# Fitting a minibinder to methyltransferase-like protein 7B

How can a small protein cover a patch of oily, aromatic side chains while accommodating the charges around its rim? That is the problem posed by this mostly helical site on methyltransferase-like protein 7B from Cyanidiaceae. All structures and outcomes here are computed predictions, untested by experiment.

Target sequence: MGQRFSQWYETRLFDGAMELFDSDSMRDLRRKVFENLRWEDSSETPKILEIGVGAGLNLPYYPEWVTELYSASLSPTFPPKAKRRAAERNLTIHHEQSRPVGLPYSDDTFDFVVATLILCSVDDRAAFVKEVHRVLKPGGKYLFMDHAWHTSESQTIASRVIAPLHRRVALGCRIGRTWDEKIYTSSGFRKEDLHVECENPKGFSWLVGKVFYGYAKKQQ

Starting 65-residue binder: NKLEKFLEIVFEDDDDGFEEAKEALREIFKKMKEFLKKNGGDDDDKEFSMILIYIAMIVLIFLFE

The two are predicted to dock like this:
Amino acid sequence: MGQRFSQWYETRLFDGAMELFDSDSMRDLRRKVFENLRWEDSSETPKILEIGVGAGLNLPYYPEWVTELYSASLSPTFPPKAKRRAAERNLTIHHEQSRPVGLPYSDDTFDFVVATLILCSVDDRAAFVKEVHRVLKPGGKYLFMDHAWHTSESQTIASRVIAPLHRRVALGCRIGRTWDEKIYTSSGFRKEDLHVECENPKGFSWLVGKVFYGYAKKQQ
Amino acid sequence: NKLEKFLEIVFEDDDDGFEEAKEALREIFKKMKEFLKKNGGDDDDKEFSMILIYIAMIVLIFLFE
Repeated sequence: MGQRFSQWYETRLFDGAMELFDSDSMRDLRRKVFENLRWEDSSETPKILEIGVGAGLNLPYYPEWVTELYSASLSPTFPPKAKRRAAERNLTIHHEQSRPVGLPYSDDTFDFVVATLILCSVDDRAAFVKEVHRVLKPGGKYLFMDHAWHTSESQTIASRVIAPLHRRVALGCRIGRTWDEKIYTSSGFRKEDLHVECENPKGFSWLVGKVFYGYAKKQQ
Repeated sequence: NKLEKFLEIVFEDDDDGFEEAKEALREIFKKMKEFLKKNGGDDDDKEFSMILIYIAMIVLIFLFE
């Protein structure tokens, strides 16, 4: 019951909640992030990895020229809601079950890696970003959108009280973490190749801080 | 109504083998709506809906994990 329930909880309750509360402002941020998924070389098809696809909320934002997507998550199978969205986009999916560190891919494999709302749930953020850097090709881009507290802020008392419960409910999400660009720059990305913006998540900043989004480019 | 939409999303697949958990969810929401109505609350409030969904997810974790 426990393992079966945990999978059902994730694919129905949690993914359902994520779908329900995917606001207009969050959709705007996805659009901004995906503007960085640009490909001009008509002689090659780029390889794209998404980590933690969840309900597939990112799938509609891939450009039309994207026809294949690699998928890595803790789930042994590609999630049902994501399957429907992939079919609507005519995407061929290559799914692998994987932990965030120890991705089942060779160095320098992907032109793009997409991971949104994942970093808060990862035990070692720098180790995860280092893995993303490893599997990216030189010149490849890591596209992201994640919650964190701005360095000029303190976590609210209410958020601090709720955090242990949120970690249980939201699949390990730690809402007390502070943004630290060293997570990226100690993992192989240069500061000048890290392009990050910050937005207030309307109505939820008291709980999760800010949304940091953008991309990091792997040096040529 | 956010609570009704959440139920629609969760119950989308009728034959997934988790009918007991689905019934518990339905009952939790029913009782929460009755409590809010009794105490002058608004179950259509977005922030209340989020809190109620949070509580329901916690209860299900304790019941079925």

Every swap is made in the binder, and each design is built from and compared with the incumbent, the best design so far.

## Helix 1 and the binder's tail

Is the design with Phe6Ile, Val10Asn and Phe64Met predicted to bind more strongly than the incumbent? No, far more weakly, and it cannot be placed reliably on the target. In the incumbent, Phe6 lies against the target's Leu13, Gly16, Ala17 and Leu20, Val10 against its Trp8 and Leu13, and Phe64 against its Phe5. Removing two rings and adding a polar amide probably erodes this oily contact.

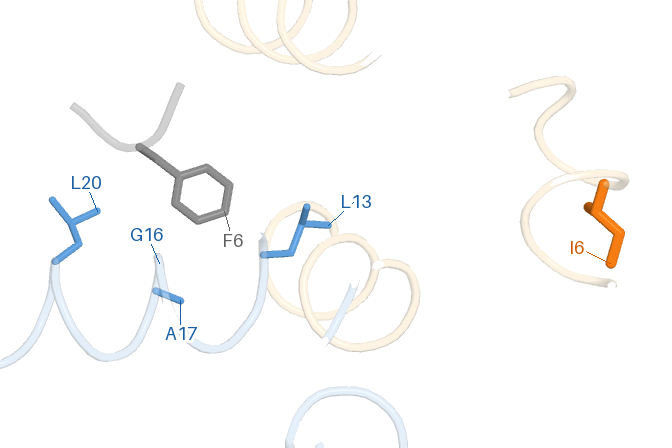
Phe6Ile laid onto the incumbent's pose near the target's Leu13, Gly16, Ala17 and Leu20, with the old side chain gray, the new one orange and target residues blue. Only one of the repeated predictions is pictured each time, with dashes for its possible hydrogen bonds; the text follows the consensus of the predictions, so the two can differ.

Do Glu12Trp, Phe18Gln and Phe64Trp make the binder bind better? No, predicted binding is much worse, with no dependable pose. Tryptophan cannot replace Glu12's salt bridges to the target's Lys81 and Arg84. Glutamine may also be too polar for the loop position where Phe18 meets the target's Arg4, Phe5 and Trp8.

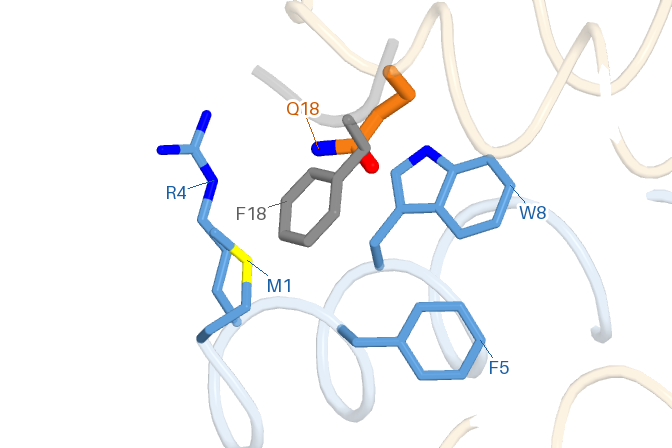
Phe18Gln beside the target's Met1, Arg4, Phe5 and Trp8.

With Glu12Ser, Phe64Met and Glu65Arg, would the binder hold on more firmly? No, far less firmly in the prediction, and its placement is uncertain. Both glutamates pair with positive target residues, Glu65 with Arg168. Removing one charge and reversing the other plausibly hurts, although Phe64's ring goes too.

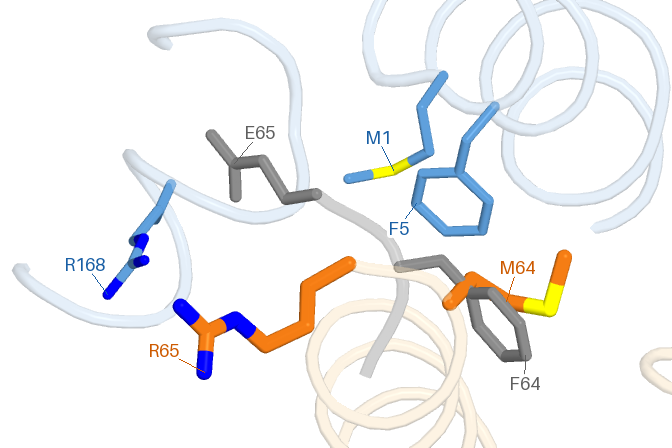
Phe64Met and Glu65Arg near the target's Met1, Phe5 and Arg168.

How would Ile9Met, Asp16Glu and Met50His change engagement with the target? They weaken predicted engagement and leave the pose unresolved. Ile9 rests on the target's Gly16, Glu19 and Leu20, Asp16 hydrogen-bonds to its Trp8, and Met50 touches its Phe21 and Phe204. Histidine may suit those rings less well than oily methionine, but any of the swaps could be responsible.

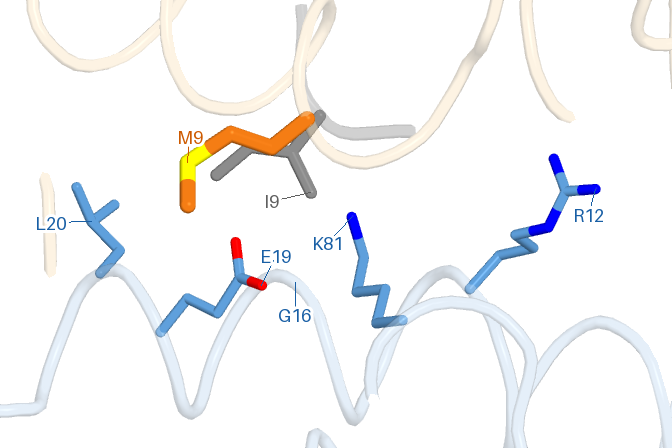
Ile9Met near the target's Gly16, Glu19, Leu20 and Lys81.

## Helix 3 and the loop after helix 1

Should Ala21Arg with Tyr54Lys and Glu65Lys be considered a downgrade? Yes, a large predicted one, without a trustworthy pose. On helix 3, Tyr54 touches the target's Ile162 and hydrogen-bonds to its His166, while helix 2's Ala21 sits against the target's Trp8. Three new positive side chains may be unwelcome on this arginine-rich surface.

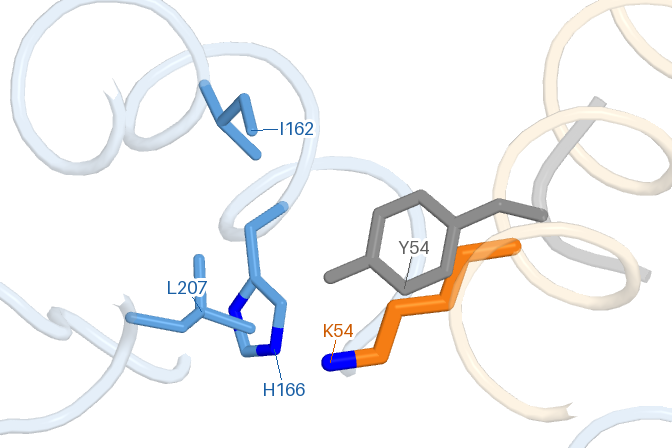
Tyr54Lys near the target's Ile162, His166 and Leu207.

Is the design with Phe18Trp and Ile53Phe a stronger binder? No, it is predicted to be much weaker, and no clear arrangement emerges. Both swaps enlarge residues already in contact: Phe18 with the target's Phe5 and Trp8, Ile53 with the target's Phe21. Crowding is a possible cause.

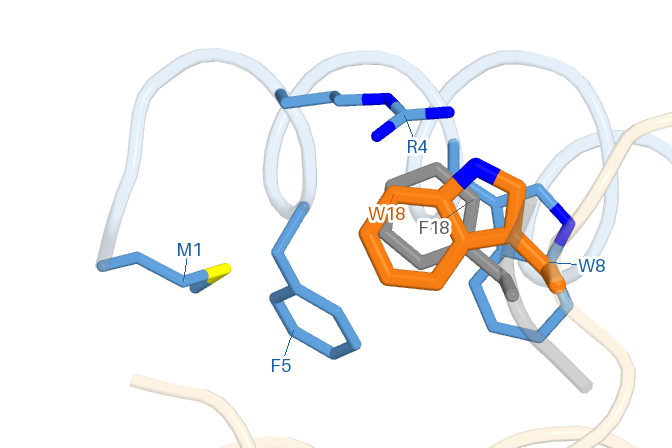
Phe18Trp beside the target's Met1, Arg4, Phe5 and Trp8.

Do Ile9Tyr and Tyr54Lys improve binding? No, modelled binding falls sharply and the pose is in doubt. Tyrosine may be too bulky where Ile9 approaches the target's Gly16, and lysine again removes the ring beside the target's His166.

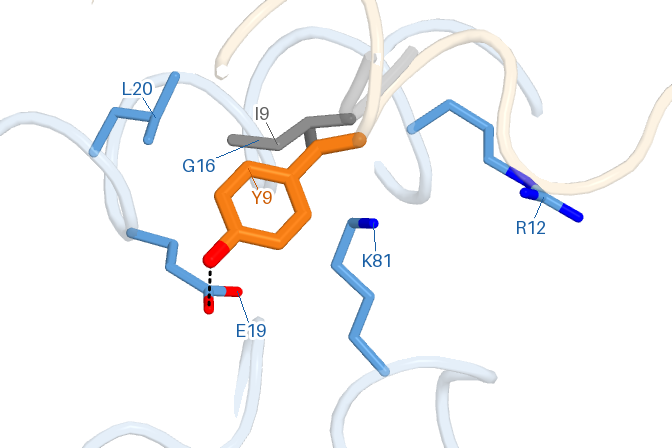
Ile9Tyr near the target's Gly16, Glu19, Leu20 and Lys81.

Would Val10Ala, Asp16Tyr and Met57Ile give a firmer hold? No, a far looser one is expected, with no settled pose. Flexible Met57 reaches the target's Tyr9, Leu13, Phe14 and Val169, which shorter, branched isoleucine may not manage. The other swaps alter two partners of the target's Trp8.

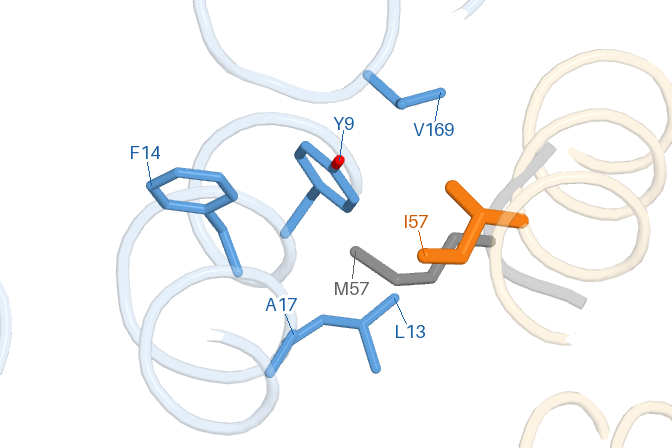
Met57Ile among the target's Tyr9, Leu13, Phe14, Ala17 and Val169.

What do Glu12Gln and Tyr54Leu do to engagement? They greatly weaken it in the prediction, leaving the binder's position unclear. Glutamine lacks the charge that pairs with the target's Lys81 and Arg84, and leucine lacks the hydroxyl for its His166. Either loss could matter.

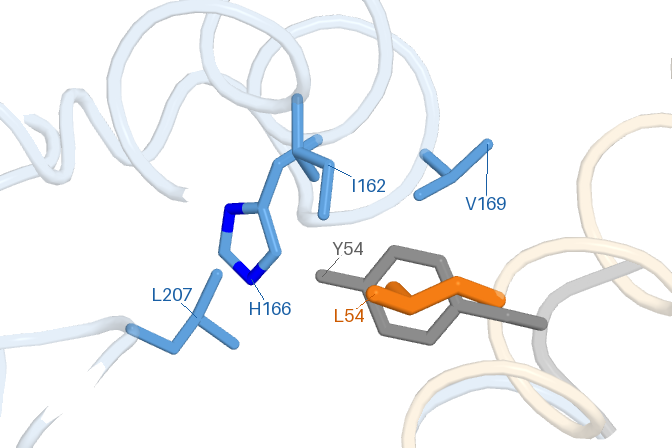
Tyr54Leu near the target's Ile162, His166, Val169 and Leu207.

Is the combination of Lys22Arg, Phe64Leu and Glu65Lys a downgrade? Yes, a steep computed one, with no reliable placement. Arginine keeps Lys22's charge beside the target's Trp8. The tail, however, loses its ring against the target's Phe5 and may now repel its Arg168.

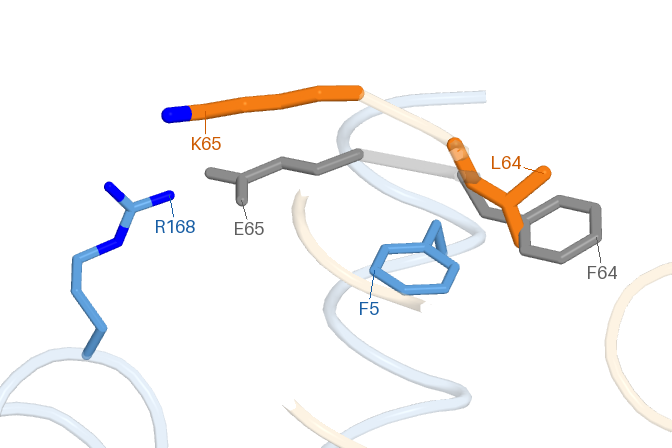
Glu65Lys and Phe64Leu beside the target's Phe5 and Arg168.

## Around the target's Trp8

Is the design with Phe18Val and Ala21Phe a stronger binder? Yes, it is predicted to be far stronger, and it becomes the incumbent. Val18 keeps only the contact with the target's Trp8. The binder's new Phe21 reaches the target's Met1, Arg4, Phe5 and Trp8, where alanine reached just Trp8.

In effect, a ring moves from the loop onto helix 2, which may hold it more steadily. The binder's Asp13 and Asp15 also gain salt bridges to the target's Arg12, while Lys22 largely withdraws from the target's Trp8. Neither swap can be credited alone.

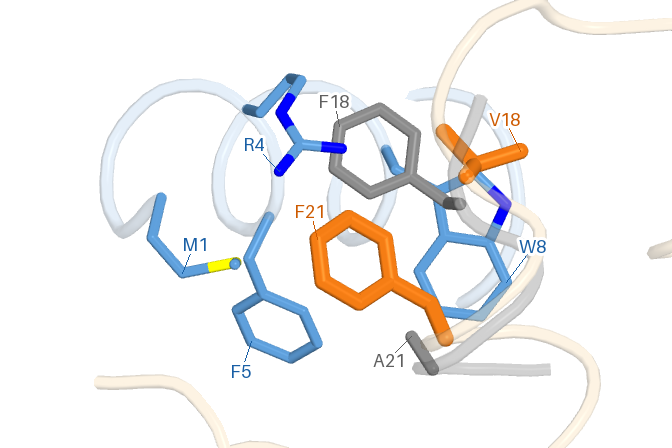
Ala21Phe and Phe18Val against the target's Met1, Arg4, Phe5 and Trp8.

Do Lys22Asn and Met50His make this new incumbent bind better? No, predicted binding is worse. Asn22 gains a hydrogen bond to the target's Trp8, which lysine only grazed. His50 keeps methionine's contact with the target's Phe21 but loses its Phe204, a cost that may outweigh the new bond.

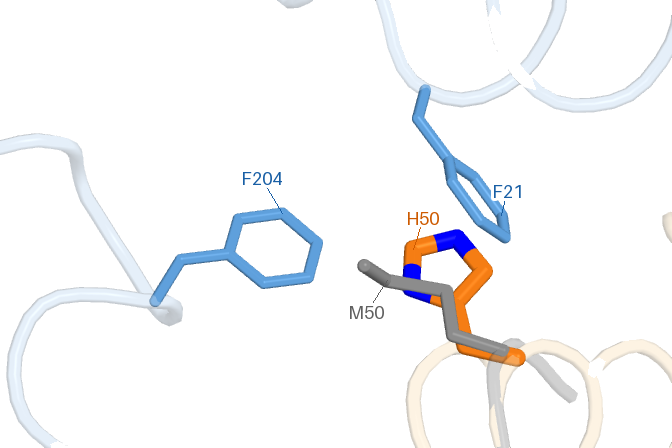
Met50His beside the target's Phe21 and Phe204.

With Val18Tyr and Leu60Met, would the binder hold more firmly? No, about as firmly as before in the prediction, so the incumbent stays. Tyr18 still meets the target's Trp8, and Met60 covers its Phe5, Trp8 and Leu13 as leucine does. Elsewhere, the binder's Leu25 gains the target's Leu13 while Asp13 loses the target's Arg12.

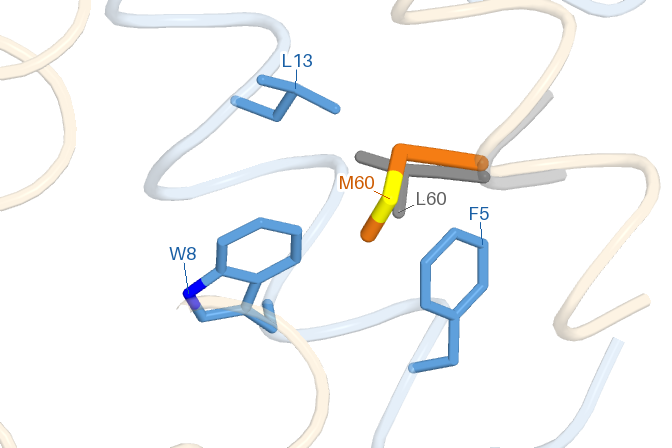
Leu60Met beside the target's Phe5, Trp8 and Leu13.

## Helix 3 and its neighbours

How would Tyr54Asn, Ile58Val and Phe64Gln change engagement? They weaken predicted engagement severely, and the pose becomes uncertain. Tyr54 here contacts the target's His166 and Val169, Ile58 its Leu165, and Phe64 its Phe5. Smaller or more polar replacements probably leave these surfaces poorly covered.

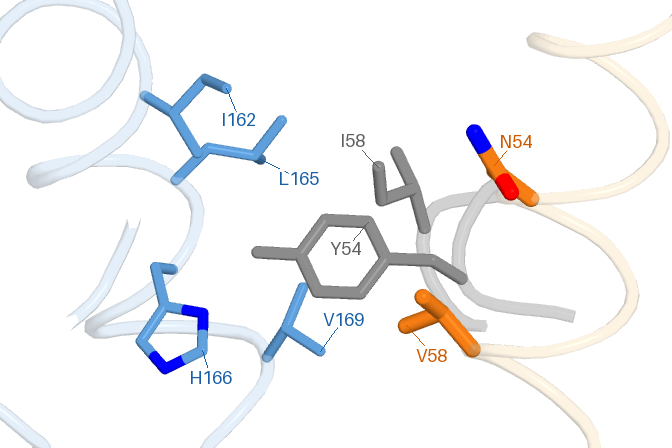
Tyr54Asn and Ile58Val laid onto the incumbent's pose near the target's Ile162, Leu165, His166 and Val169.

Should Ile9Val with Glu47His and Met57Trp count as a downgrade? Yes, a large predicted one, lacking a credible pose. Glu47 has no steady target partner, and valine trims the side chain facing the target's Leu20. Rigid tryptophan may overfill the space that Met57 occupies among the target's Tyr9, Leu13, Phe14, Ala17 and Val169.

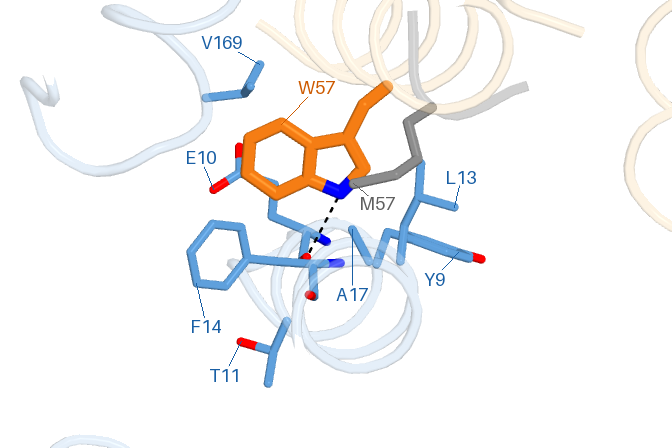
Met57Trp among the target's Tyr9, Leu13, Phe14, Ala17 and Val169.

Is the design with Val18Tyr, Lys22Asn and Leu60Met a stronger binder? Yes, it is predicted to be stronger, and it takes over as incumbent. Tyr18 now touches the target's Arg12 as well as its Trp8, Asn22 hydrogen-bonds to that tryptophan, and Met60 keeps leucine's partners. The gain survives lost salt bridges from Glu12 to the target's Lys81 and from Asp13 to its Arg12.

Since Val18Tyr and Leu60Met together were neutral, Lys22Asn makes the difference in this setting, plausibly through its hydrogen bond. That also suggests Met50His was the liability in their earlier pairing.

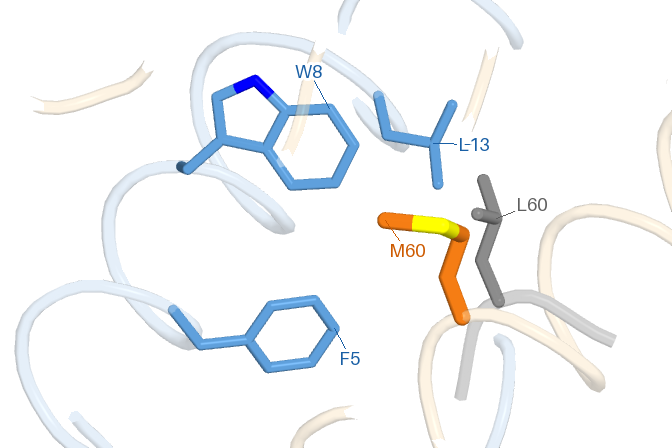
Leu60Met beside the target's Phe5, Trp8 and Leu13.

## What the target wants

The best design overall carries Phe18Tyr, Ala21Phe, Lys22Asn and Leu60Met. Its interface is modelled with confidence, and its predicted binding is far better than the starting design's.

Final sequence: NKLEKFLEIVFEDDDDGYEEFNEALREIFKKMKEFLKKNGGDDDDKEFSMILIYIAMIVMIFLFE

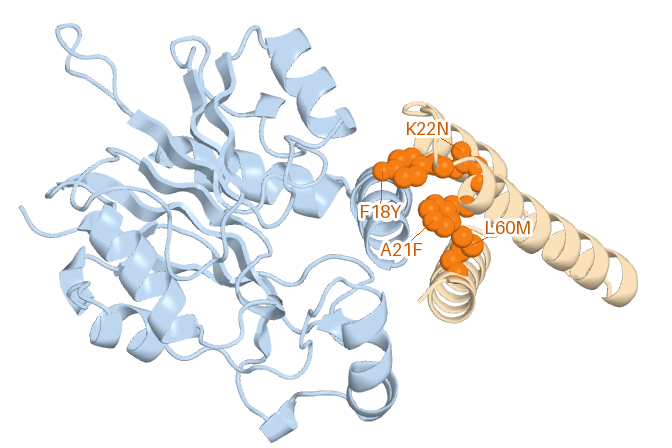
The final complex, with the target pale blue, the binder pale orange and side chains that differ from the start as orange spheres.

The predictions favor surrounding the target's Trp8 with a phenylalanine at binder position 21, a hydrogen-bonding asparagine at 22, and tyrosine or valine at 18. Position 60 accepts leucine or methionine in the combinations tried.

They also favor keeping the binder's oily face: Phe6, Ile9 and Val10 on helix 1, and Met50, Ile53, Met57, Ile58 and Phe64 on helix 3, with Tyr54 bonding to the target's His166. At the rim, acidic side chains at binder positions 12, 13, 15 and 65 complement the target's arginines and lysine.

The predictions argue against reversing the charge at 65, removing it at 12, losing the rings at 54 and 64, or reshaping Met57. Because those swaps all came with others, these cautions remain inferences.